The target is a TonB family protein from Kordiimonadales.

Target sequence: MSFFKVSGLKHLSALAVAGVLAATTVGVPGAMADVGAWRKAMVKHIIDKHIYPRSAIQQEVEGTAKVRLTIDRAGTIVTYEIVEPTGQAILDETIPQMLDRMNPVPPPPDDVPDSNLTFVLPLSWRLQ

Starting nanobody, numbered sequentially along the chain: EVQLVESGGGLVQAGGSLRLSCVASGIDISNGSTAWYRQPPGNERDWVATIWRESPEYADSVKGRFTVSRDNAKNTLYLQMNSLEPEDTATYYCWDFKNNIWGQGTLVTVSS

Predicted structure:
């Protein structure tokens, strides 16, 4: 009777919206809480909608991509563009499908300025 | 019918050049991310270059030798390949990110 260990657990990197989010939050406790809570909801949403193809898991293919998203105040993804692919077609071709599943994202709170509704989203495919 | 059709592949000696074309029909590729990938014999399909709007990006292995461009009036993606090496031998595919469609591929063979 063979003993199986589960391999191929997926992990997502936290959103890396450098500078923009860091610049908005110091000194306003309610605004910090709202933005922080929203970022956490975004990470959970992305994890819940992530796709790691079985064939990529079997071939032990890993990678990170960067996607630029523009959302509206309702959280609808208005446009999306690949900025940096993983470099592996087997992962890269899942990204449009994954973005369709993610739409809509959690709506941003009012204190996220309009300039921050376009941001870079890192997506990661990592095996444990 | 929505499709991408690659052309321009062929046999070329090392050090030579080729220009690949990818003509899009039924979709407009002028504002989105479109890309070139390649599949060497017996290997996986790997990224070569992407262009979104006016911004190209390249895999390290082709930087300085390959140039991706797009002619919006012709709805066509190009790949200019210079200083070709035997390791560039592959079937080259175009991919439109937004519509998630691939072309049929065009074979490039670089002889030593």
């Amino acid at each position: 009777m063979s003993f199986f260990k589960v391999s191929g657990l997926k992990h997502l990197s936290a959103l890396a919206v450098a500078g923009v989010l860091a610049a908005t939050t110091v000194g306003v406790p309610g605004a910090m809480a709202d933005v922080g809570a929203w970022r956490k909801a975004m990470v959970k949403h992305i994890i819940d909608k992530h796709i790691y193809p079985r064939s990529a898991i079997q071939q032990e293919v890993e990678g990170t991509a960067k996607v630029r998203l523009t959302i509206d105040r309702a959280g609808t993804i208005v446009t999306y563009e690949i900025v940096e692919p993983t470099g592996q077609a087997i992962l890269d071709e899942t990204i449009p499908q994954m973005l369709d599943r993610m739409n809509p994202v959690p709506p941003p709170p009012d204190d996220v300025p309009d300039s921050n509704l376009t941001f870079v989203l890192p997506l990661s495919w990592r095996l444990q | 019918e929505v499709q991408l059709v690659e052309s321009g592949g062929g046999l070329v000696q090392a050090g030579g050049s080729l220009r690949l074309s990818c003509v899009a029909s039924g979709i407009d590729i002028s504002n989105g991310s479109t890309a070139w990938y390649r599949q060497p014999p017996g290997n996986e399909r790997d990224w070569v270059a992407t262009i979104w709007r006016e911004s190209p990006e390249y895999a390290d292995s082709v930087k300085g030798r390959f140039t991706v461009s797009r002619d919006n009036a012709k709805n066509t993606l190009y790949l200019q390949m210079n200083s070709l090496e035997p390791e560039d031998t592959a079937t080259y595919y175009c991919w439109d990110f937004k519509n998630n469609i691939w072309g049929q591929g065009t074979l490039v063979t670089v002889s030593s």

All structures and binding outcomes here are computer predictions, not measurements.

## Design 1: S33N

The starting nanobody is our first lead. Its S33, in CDR1, hydrogen-bonds to the backbone of I82, on a strand of the target. The S33N variant is predicted to be a worse binder than the current lead. Asparagine keeps the hydrogen bond and adds contact with the target's E81, so the likely difficulty is fitting a longer side chain so close to the strand.

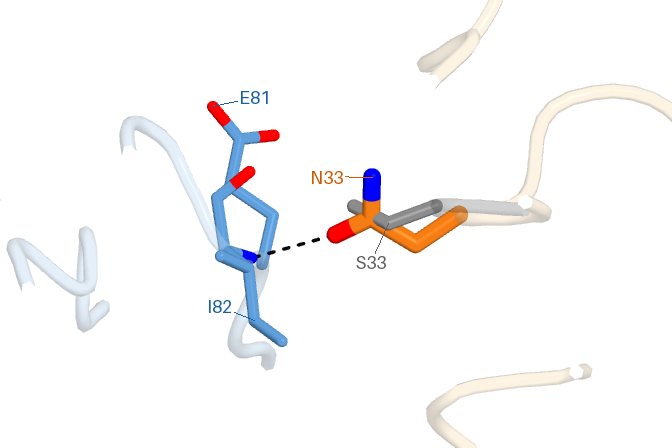
S33N near the target's E81 and I82, with the old side chain in gray, the new one in orange and target residues in blue. Throughout, dashed lines are the polar contacts of just the one model drawn; only those that persist from model to model count as bonds in the text.

## Design 2: S33A

S33A removes the hydroxyl from the serine that bonds to the target's I82 backbone. With it installed, the binder is expected to be far inferior. No reliable binding pose emerges. Alanine is small enough to fit but its side chain cannot hydrogen-bond, which suggests that a polar group matters here.

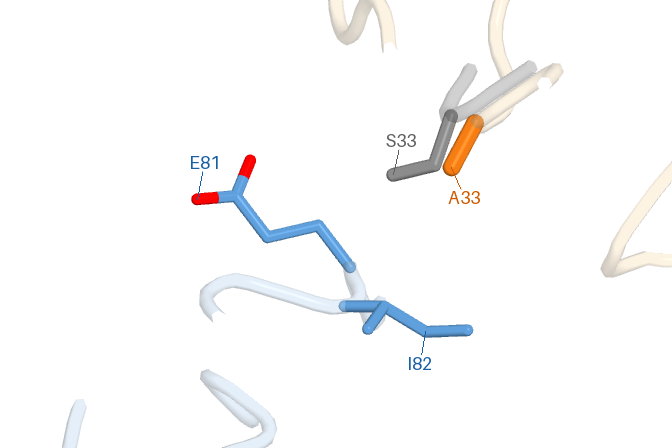
S33A beside E81 and I82 of the target.

## Design 3: S33F

S33F puts an aromatic ring in place of the same serine, next to the target's I82. Judged against the current lead, this variant's predicted hold on the target is much looser, and the complex cannot be modelled with confidence. Phenylalanine probably combines both earlier problems: excess bulk and no polar group.

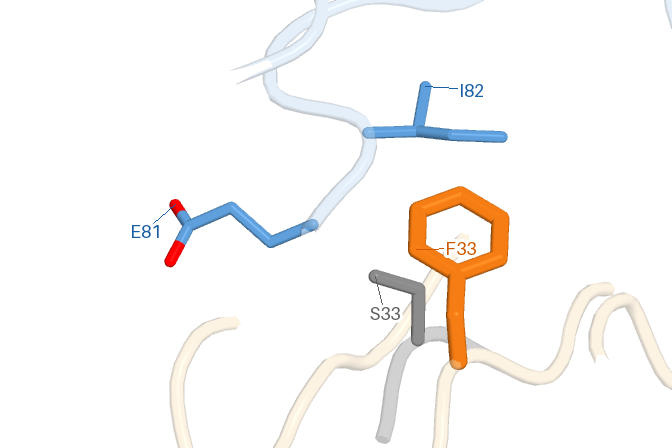
S33F with target residues E81 and I82.

## Design 4: K98F

The binder's K98, in CDR3, only grazes the target's Y80. Replacing it through K98F is computed to destabilize the complex severely, leaving no dependable pose. So faint a contact does not explain so large a loss. The lysine may contribute through its charge or by supporting the shape of CDR3.

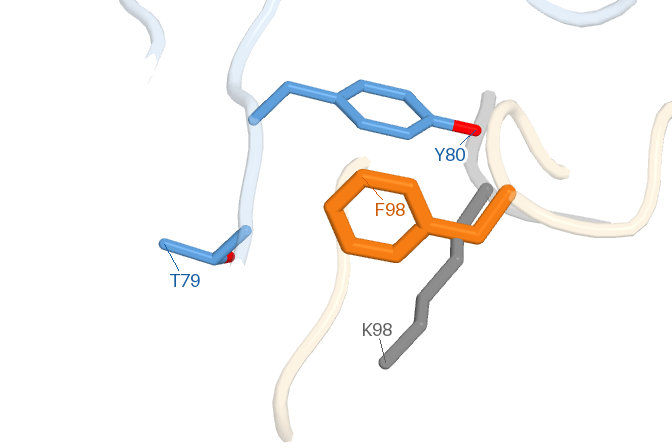
K98F near the target's T79 and Y80.

## Design 5: K98E

K98E reverses the charge of that lysine at the edge of the target's Y80. This variant is predicted to be a far worse binder than the current lead, again without a trustworthy pose. Repulsion from the target's E81 is possible, but neutral phenylalanine fares badly too. Losing the lysine itself is the simpler explanation for both.

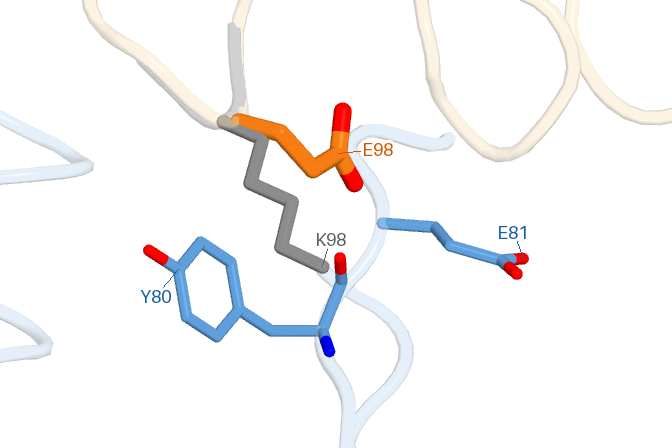
K98E laid onto the lead's pose, with the target's Y80 and E81.

## Design 6: W52F

In CDR2, the binder's W52 rests against the target's R68 and E81. With W52F installed, the binder is expected to be roughly equivalent, and the lead stays as it is. The smaller ring still meets E81 but no longer reaches R68, so the R68 contact appears to add little.

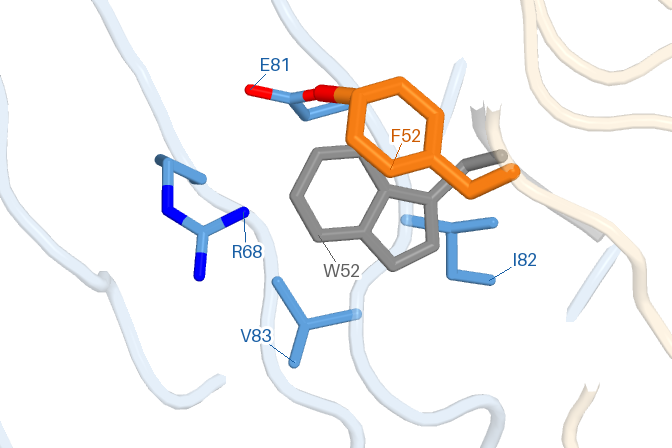
W52F among the target's R68, E81, I82 and V83.

## Design 7: W52I

W52I swaps the tryptophan lying against the target's R68 and E81 for a branched aliphatic residue. The modelled hold on the target is neither firmer nor looser to any clear degree, so the lead is retained. Like phenylalanine, isoleucine contacts only E81. A nonpolar side chain seems sufficient here, with or without a ring.

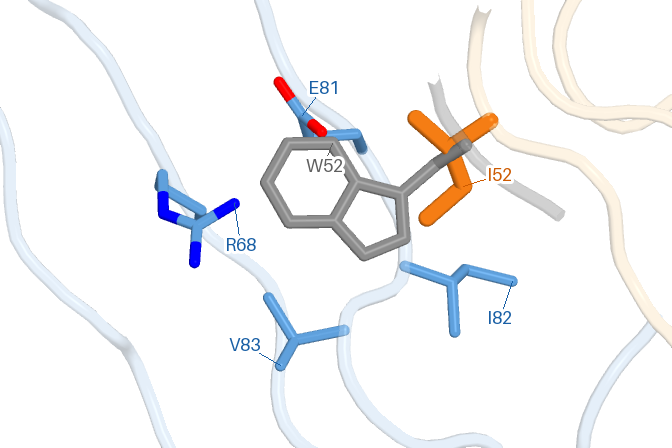
W52I and the target's R68, E81, I82 and V83.

## Design 8: F97L

The binder's F97, in CDR3, spans two parts of the target: Y80, E81 and I82 on the strand, and I95 and P96 on a helix. F97L is predicted to destabilize the complex greatly, and no convincing pose is found. Leucine is still hydrophobic, but probably lacks the reach and flat face needed to fill the space between strand and helix.

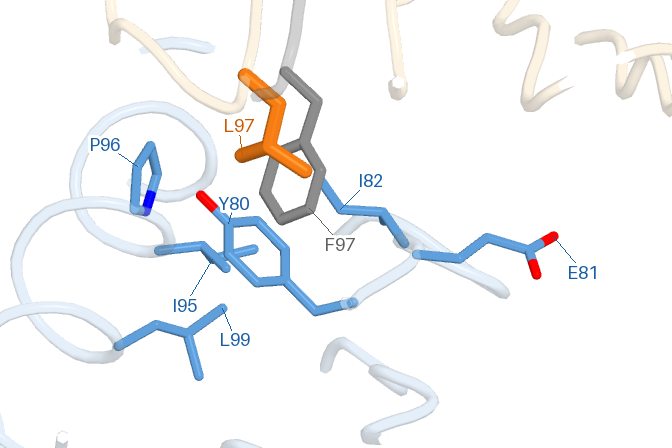
F97L with the target's Y80, E81, I82, I95, P96 and L99.

## Design 9: R53K

The binder's R53, in CDR2, brushes the target's E81, and R53K keeps its positive charge. The variant is computed to be about as good a binder as the current lead, which it does not replace. The lysine makes no lasting contact with the target, suggesting that the arginine's light touch is dispensable.

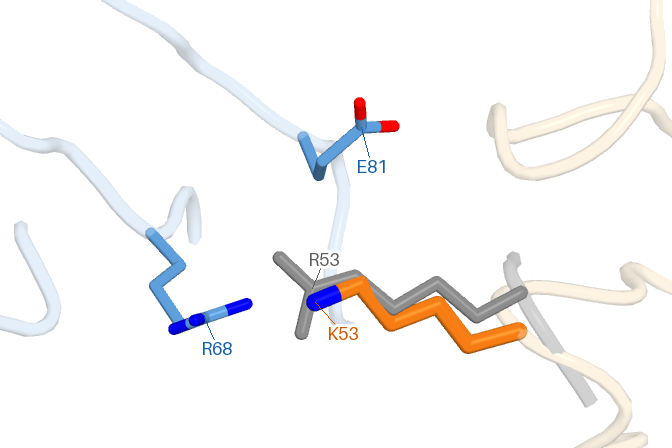
R53K near R68 and E81 of the target.

## Design 10: W52R

W52R brings a positive charge to the position where tryptophan meets the target's R68 and E81. With it installed, the binder is expected to be much inferior, and its placement becomes uncertain. Arginine could in principle pair with E81, but it would also lie near R68. Since phenylalanine and isoleucine are tolerated, repulsion or the loss of nonpolar surface is a plausible cause.

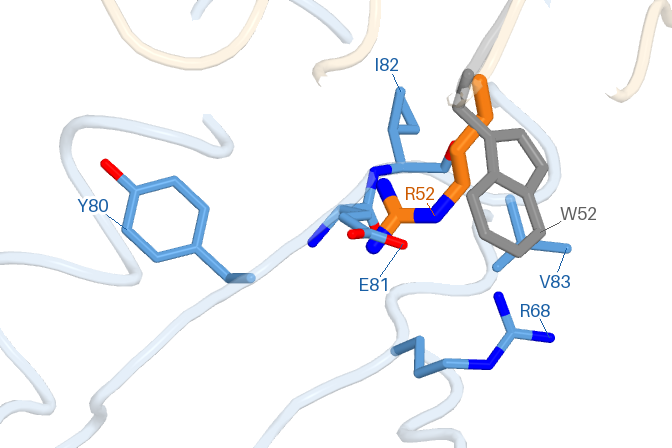
W52R laid onto the lead's pose, with the target's R68, Y80, E81, I82 and V83.

## Design 11: N100D

The binder's N100, in CDR3, hydrogen-bonds to the backbone of the target's E93 and leans on P96. Judged against the current lead, the N100D variant's predicted hold is far looser, with no credible pose. Aspartate has nearly the same shape as asparagine, which points to charge: it would put a carboxylate beside a helix that already carries the acidic D92 and E93.

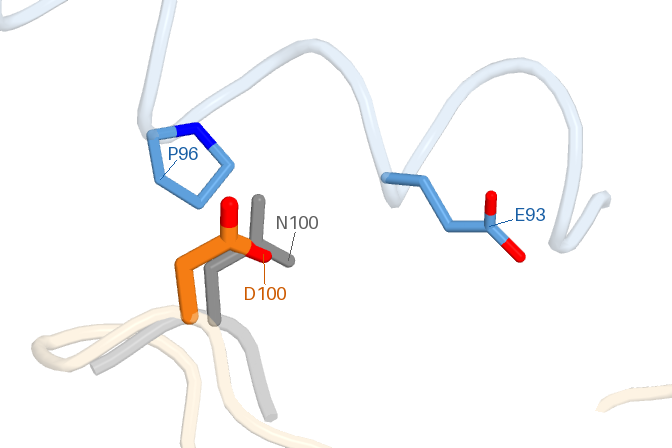
N100D beside the target's E93 and P96.

## Design 12: N100G

N100G removes the side chain of the asparagine that contacts the target's E93 backbone and P96. The mutation is computed to stabilize the complex, and this design becomes the current lead.

G100 gives up the hydrogen bond and only skims P96, but other binder residues adjust. F97 gains a backbone hydrogen bond to the target's Y80 and a contact with D92, while losing its packing against Y80 and E81. S33 now nestles against I82, and W95 loses contact with D92. Glycine probably gives CDR3 the room or flexibility to settle more favorably. Notice that a hydrogen bond can be worth losing if the rest of the loop fits better.

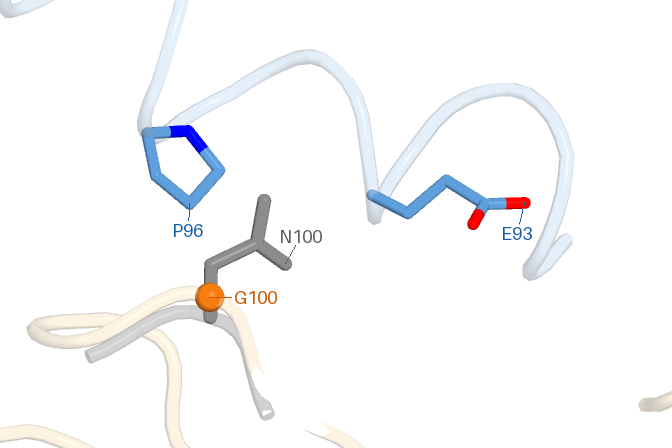
N100G with E93 and P96 of the target.

## Design 13: F97L

In the lead carrying N100G, F97 bonds through its backbone to the target's Y80 and lies against I82, D92 and P96. Here the F97L variant is predicted to be a far worse binder than the current lead. Once more, no reliable pose emerges. Leucine has the same backbone groups, so the result in both settings suggests that the ring is what seats this residue.

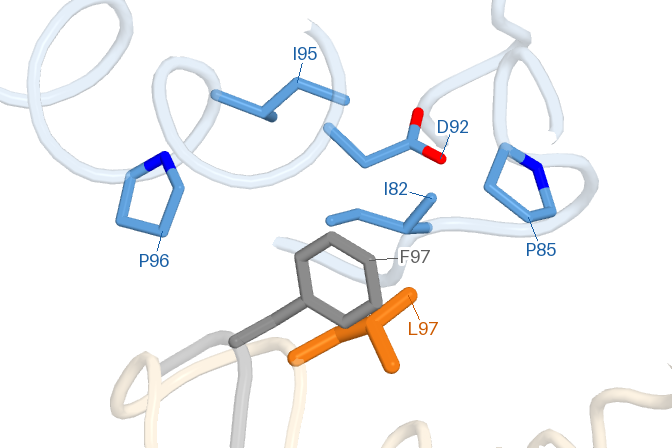
F97L among the target's I82, P85, D92, I95 and P96.

## Design 14: W95Y

The binder's W95, at the base of CDR3, covers E93 and P96 on the target's helix. With W95Y installed, the binder is expected to be inferior. Tyrosine makes only glancing contact with D92, E93 and P96. Its single ring probably cannot cover the helix surface as tryptophan's broad double ring does.

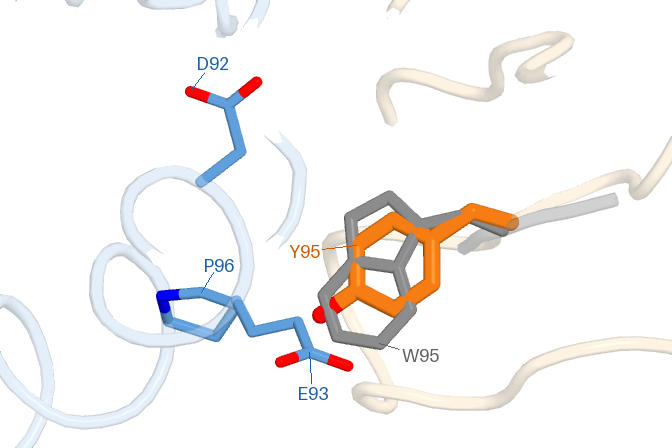
W95Y facing the target's D92, E93 and P96.

## Design 15: W52R

W52R is now made in the N100G lead, where the tryptophan still contacts the target's R68 and E81. The variant's modelled hold is much looser than the lead's, and no pose is well supported. The change in CDR3 does not rescue arginine, consistent with a local preference for a nonpolar residue at position 52.

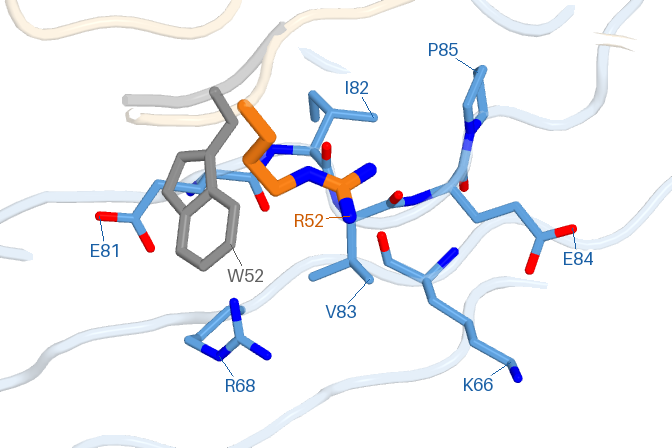
W52R laid onto the lead's pose, with target residues including K66, R68, E81 and I82.

## Design 16: W95R

W95R replaces the tryptophan over the target's E93 and P96 with a long, positively charged side chain. It is predicted to destabilize the complex severely, leaving the binder without a dependable pose. Although the helix offers acidic partners, both this result and tyrosine's suggest that broad aromatic packing matters more here than a possible salt bridge.

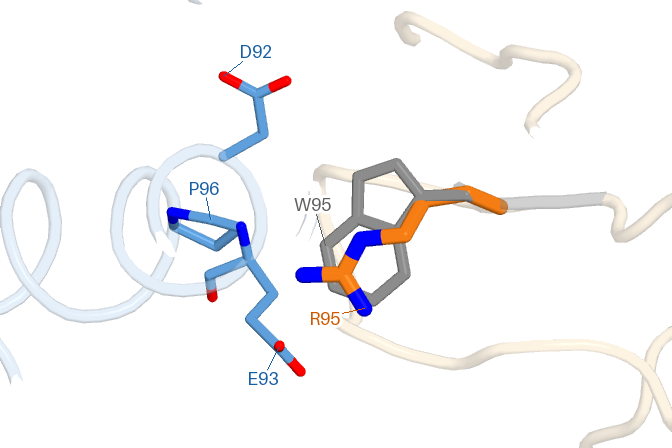
W95R near D92, E93 and P96 of the target.

## Design 17: F97Y

F97Y adds a hydroxyl to the binder's ring that lies against the target's I82, D92 and P96, at the residue whose backbone bonds to Y80. This variant is predicted to be a better binder and becomes the current lead, carrying N100G with it.

Y97 keeps the backbone bond and the contacts with I82 and P96, and trades D92 for I95. No hydrogen bond from the new hydroxyl is seen. The gain may come from a better seating of the ring, which tyrosine preserves and leucine lacks, among the target's nonpolar residues.

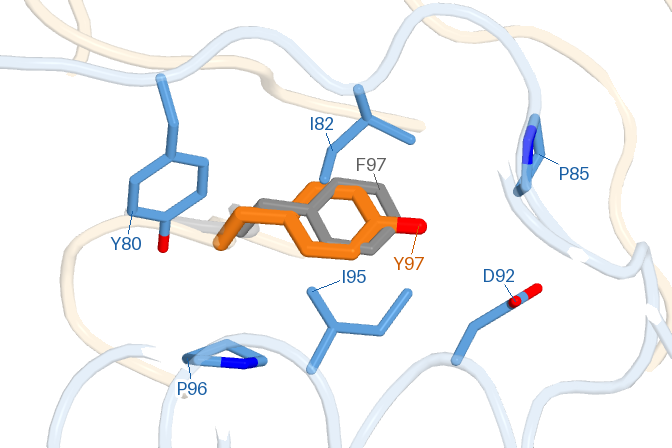
F97Y with the target's Y80, I82, P85, D92, I95 and P96.

## Design 18: S33D

In the lead carrying N100G and F97Y, S33 both touches the target's I82 and hydrogen-bonds to its backbone. With S33D installed, the binder is expected to be inferior. Aspartate keeps both interactions and adds contact with E81, but the binder shifts on the target. As with asparagine, extra size is the likely problem, perhaps compounded by a negative charge next to E81.

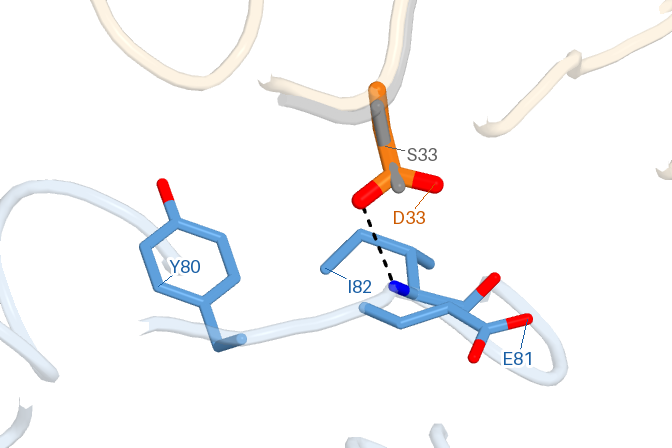
S33D beside the target's Y80, E81 and I82.

## What this target wants from a binder

The best design overall is design 17, which combines N100G and F97Y. It is predicted to bind far better than the starting nanobody, and its interface is modelled with confidence.

Final sequence: EVQLVESGGGLVQAGGSLRLSCVASGIDISNGSTAWYRQPPGNERDWVATIWRESPEYADSVKGRFTVSRDNAKNTLYLQMNSLEPEDTATYYCWDYKNGIWGQGTLVTVSS

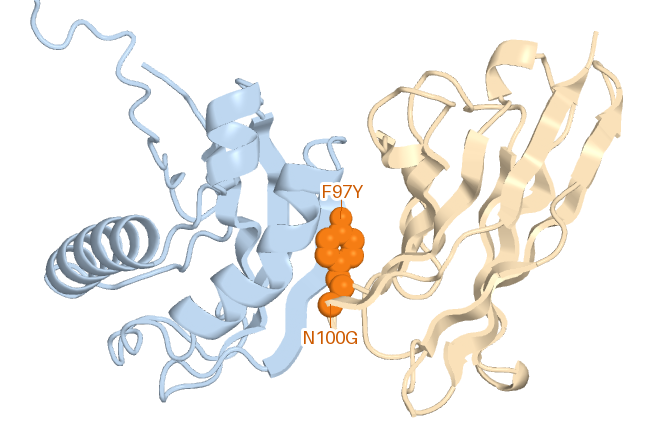
The whole final complex, with the target in pale blue, the binder in pale orange and the side chains that differ from the start as orange spheres.

The predictions favor a binder that engages the target's strand at Y80 to I82 together with its helix at A89 to P96. CDR3 links the two. Binder position 97 does best with an aromatic ring, preferably tyrosine, against the target's I82, I95 and P96. Position 95 favors tryptophan over the target's E93 and P96, and position 100 favors glycine, probably because it lets the loop settle.

Along the strand, binder position 33 favors serine, small and able to hydrogen-bond to the target's I82 backbone. Position 52 accepts tryptophan, phenylalanine or isoleucine against the target's E81, and position 53 takes arginine or lysine. The binder's K98 is best kept, although its contacts do not show why.

The framework supplies the rest of the modelled interface. The binder's Y37 and W102 hydrogen-bond to the target's D92 and E93, respectively, and both touch A89. Its R45 and W47 form backbone-to-backbone hydrogen bonds with the target's A89 and G87, and W47 also rests on P85. These positions were not mutated, so their tolerance is unknown.

The predictions argue against enlarging the binder's S33 or removing its hydroxyl, shrinking the aromatic residues at 95 and 97, and placing acidic residues at 33, 98 or 100. They also disfavor arginine at 52 or 95: even on this acidic surface, a positive charge appears to be a poor substitute for a well-fitted nonpolar side chain.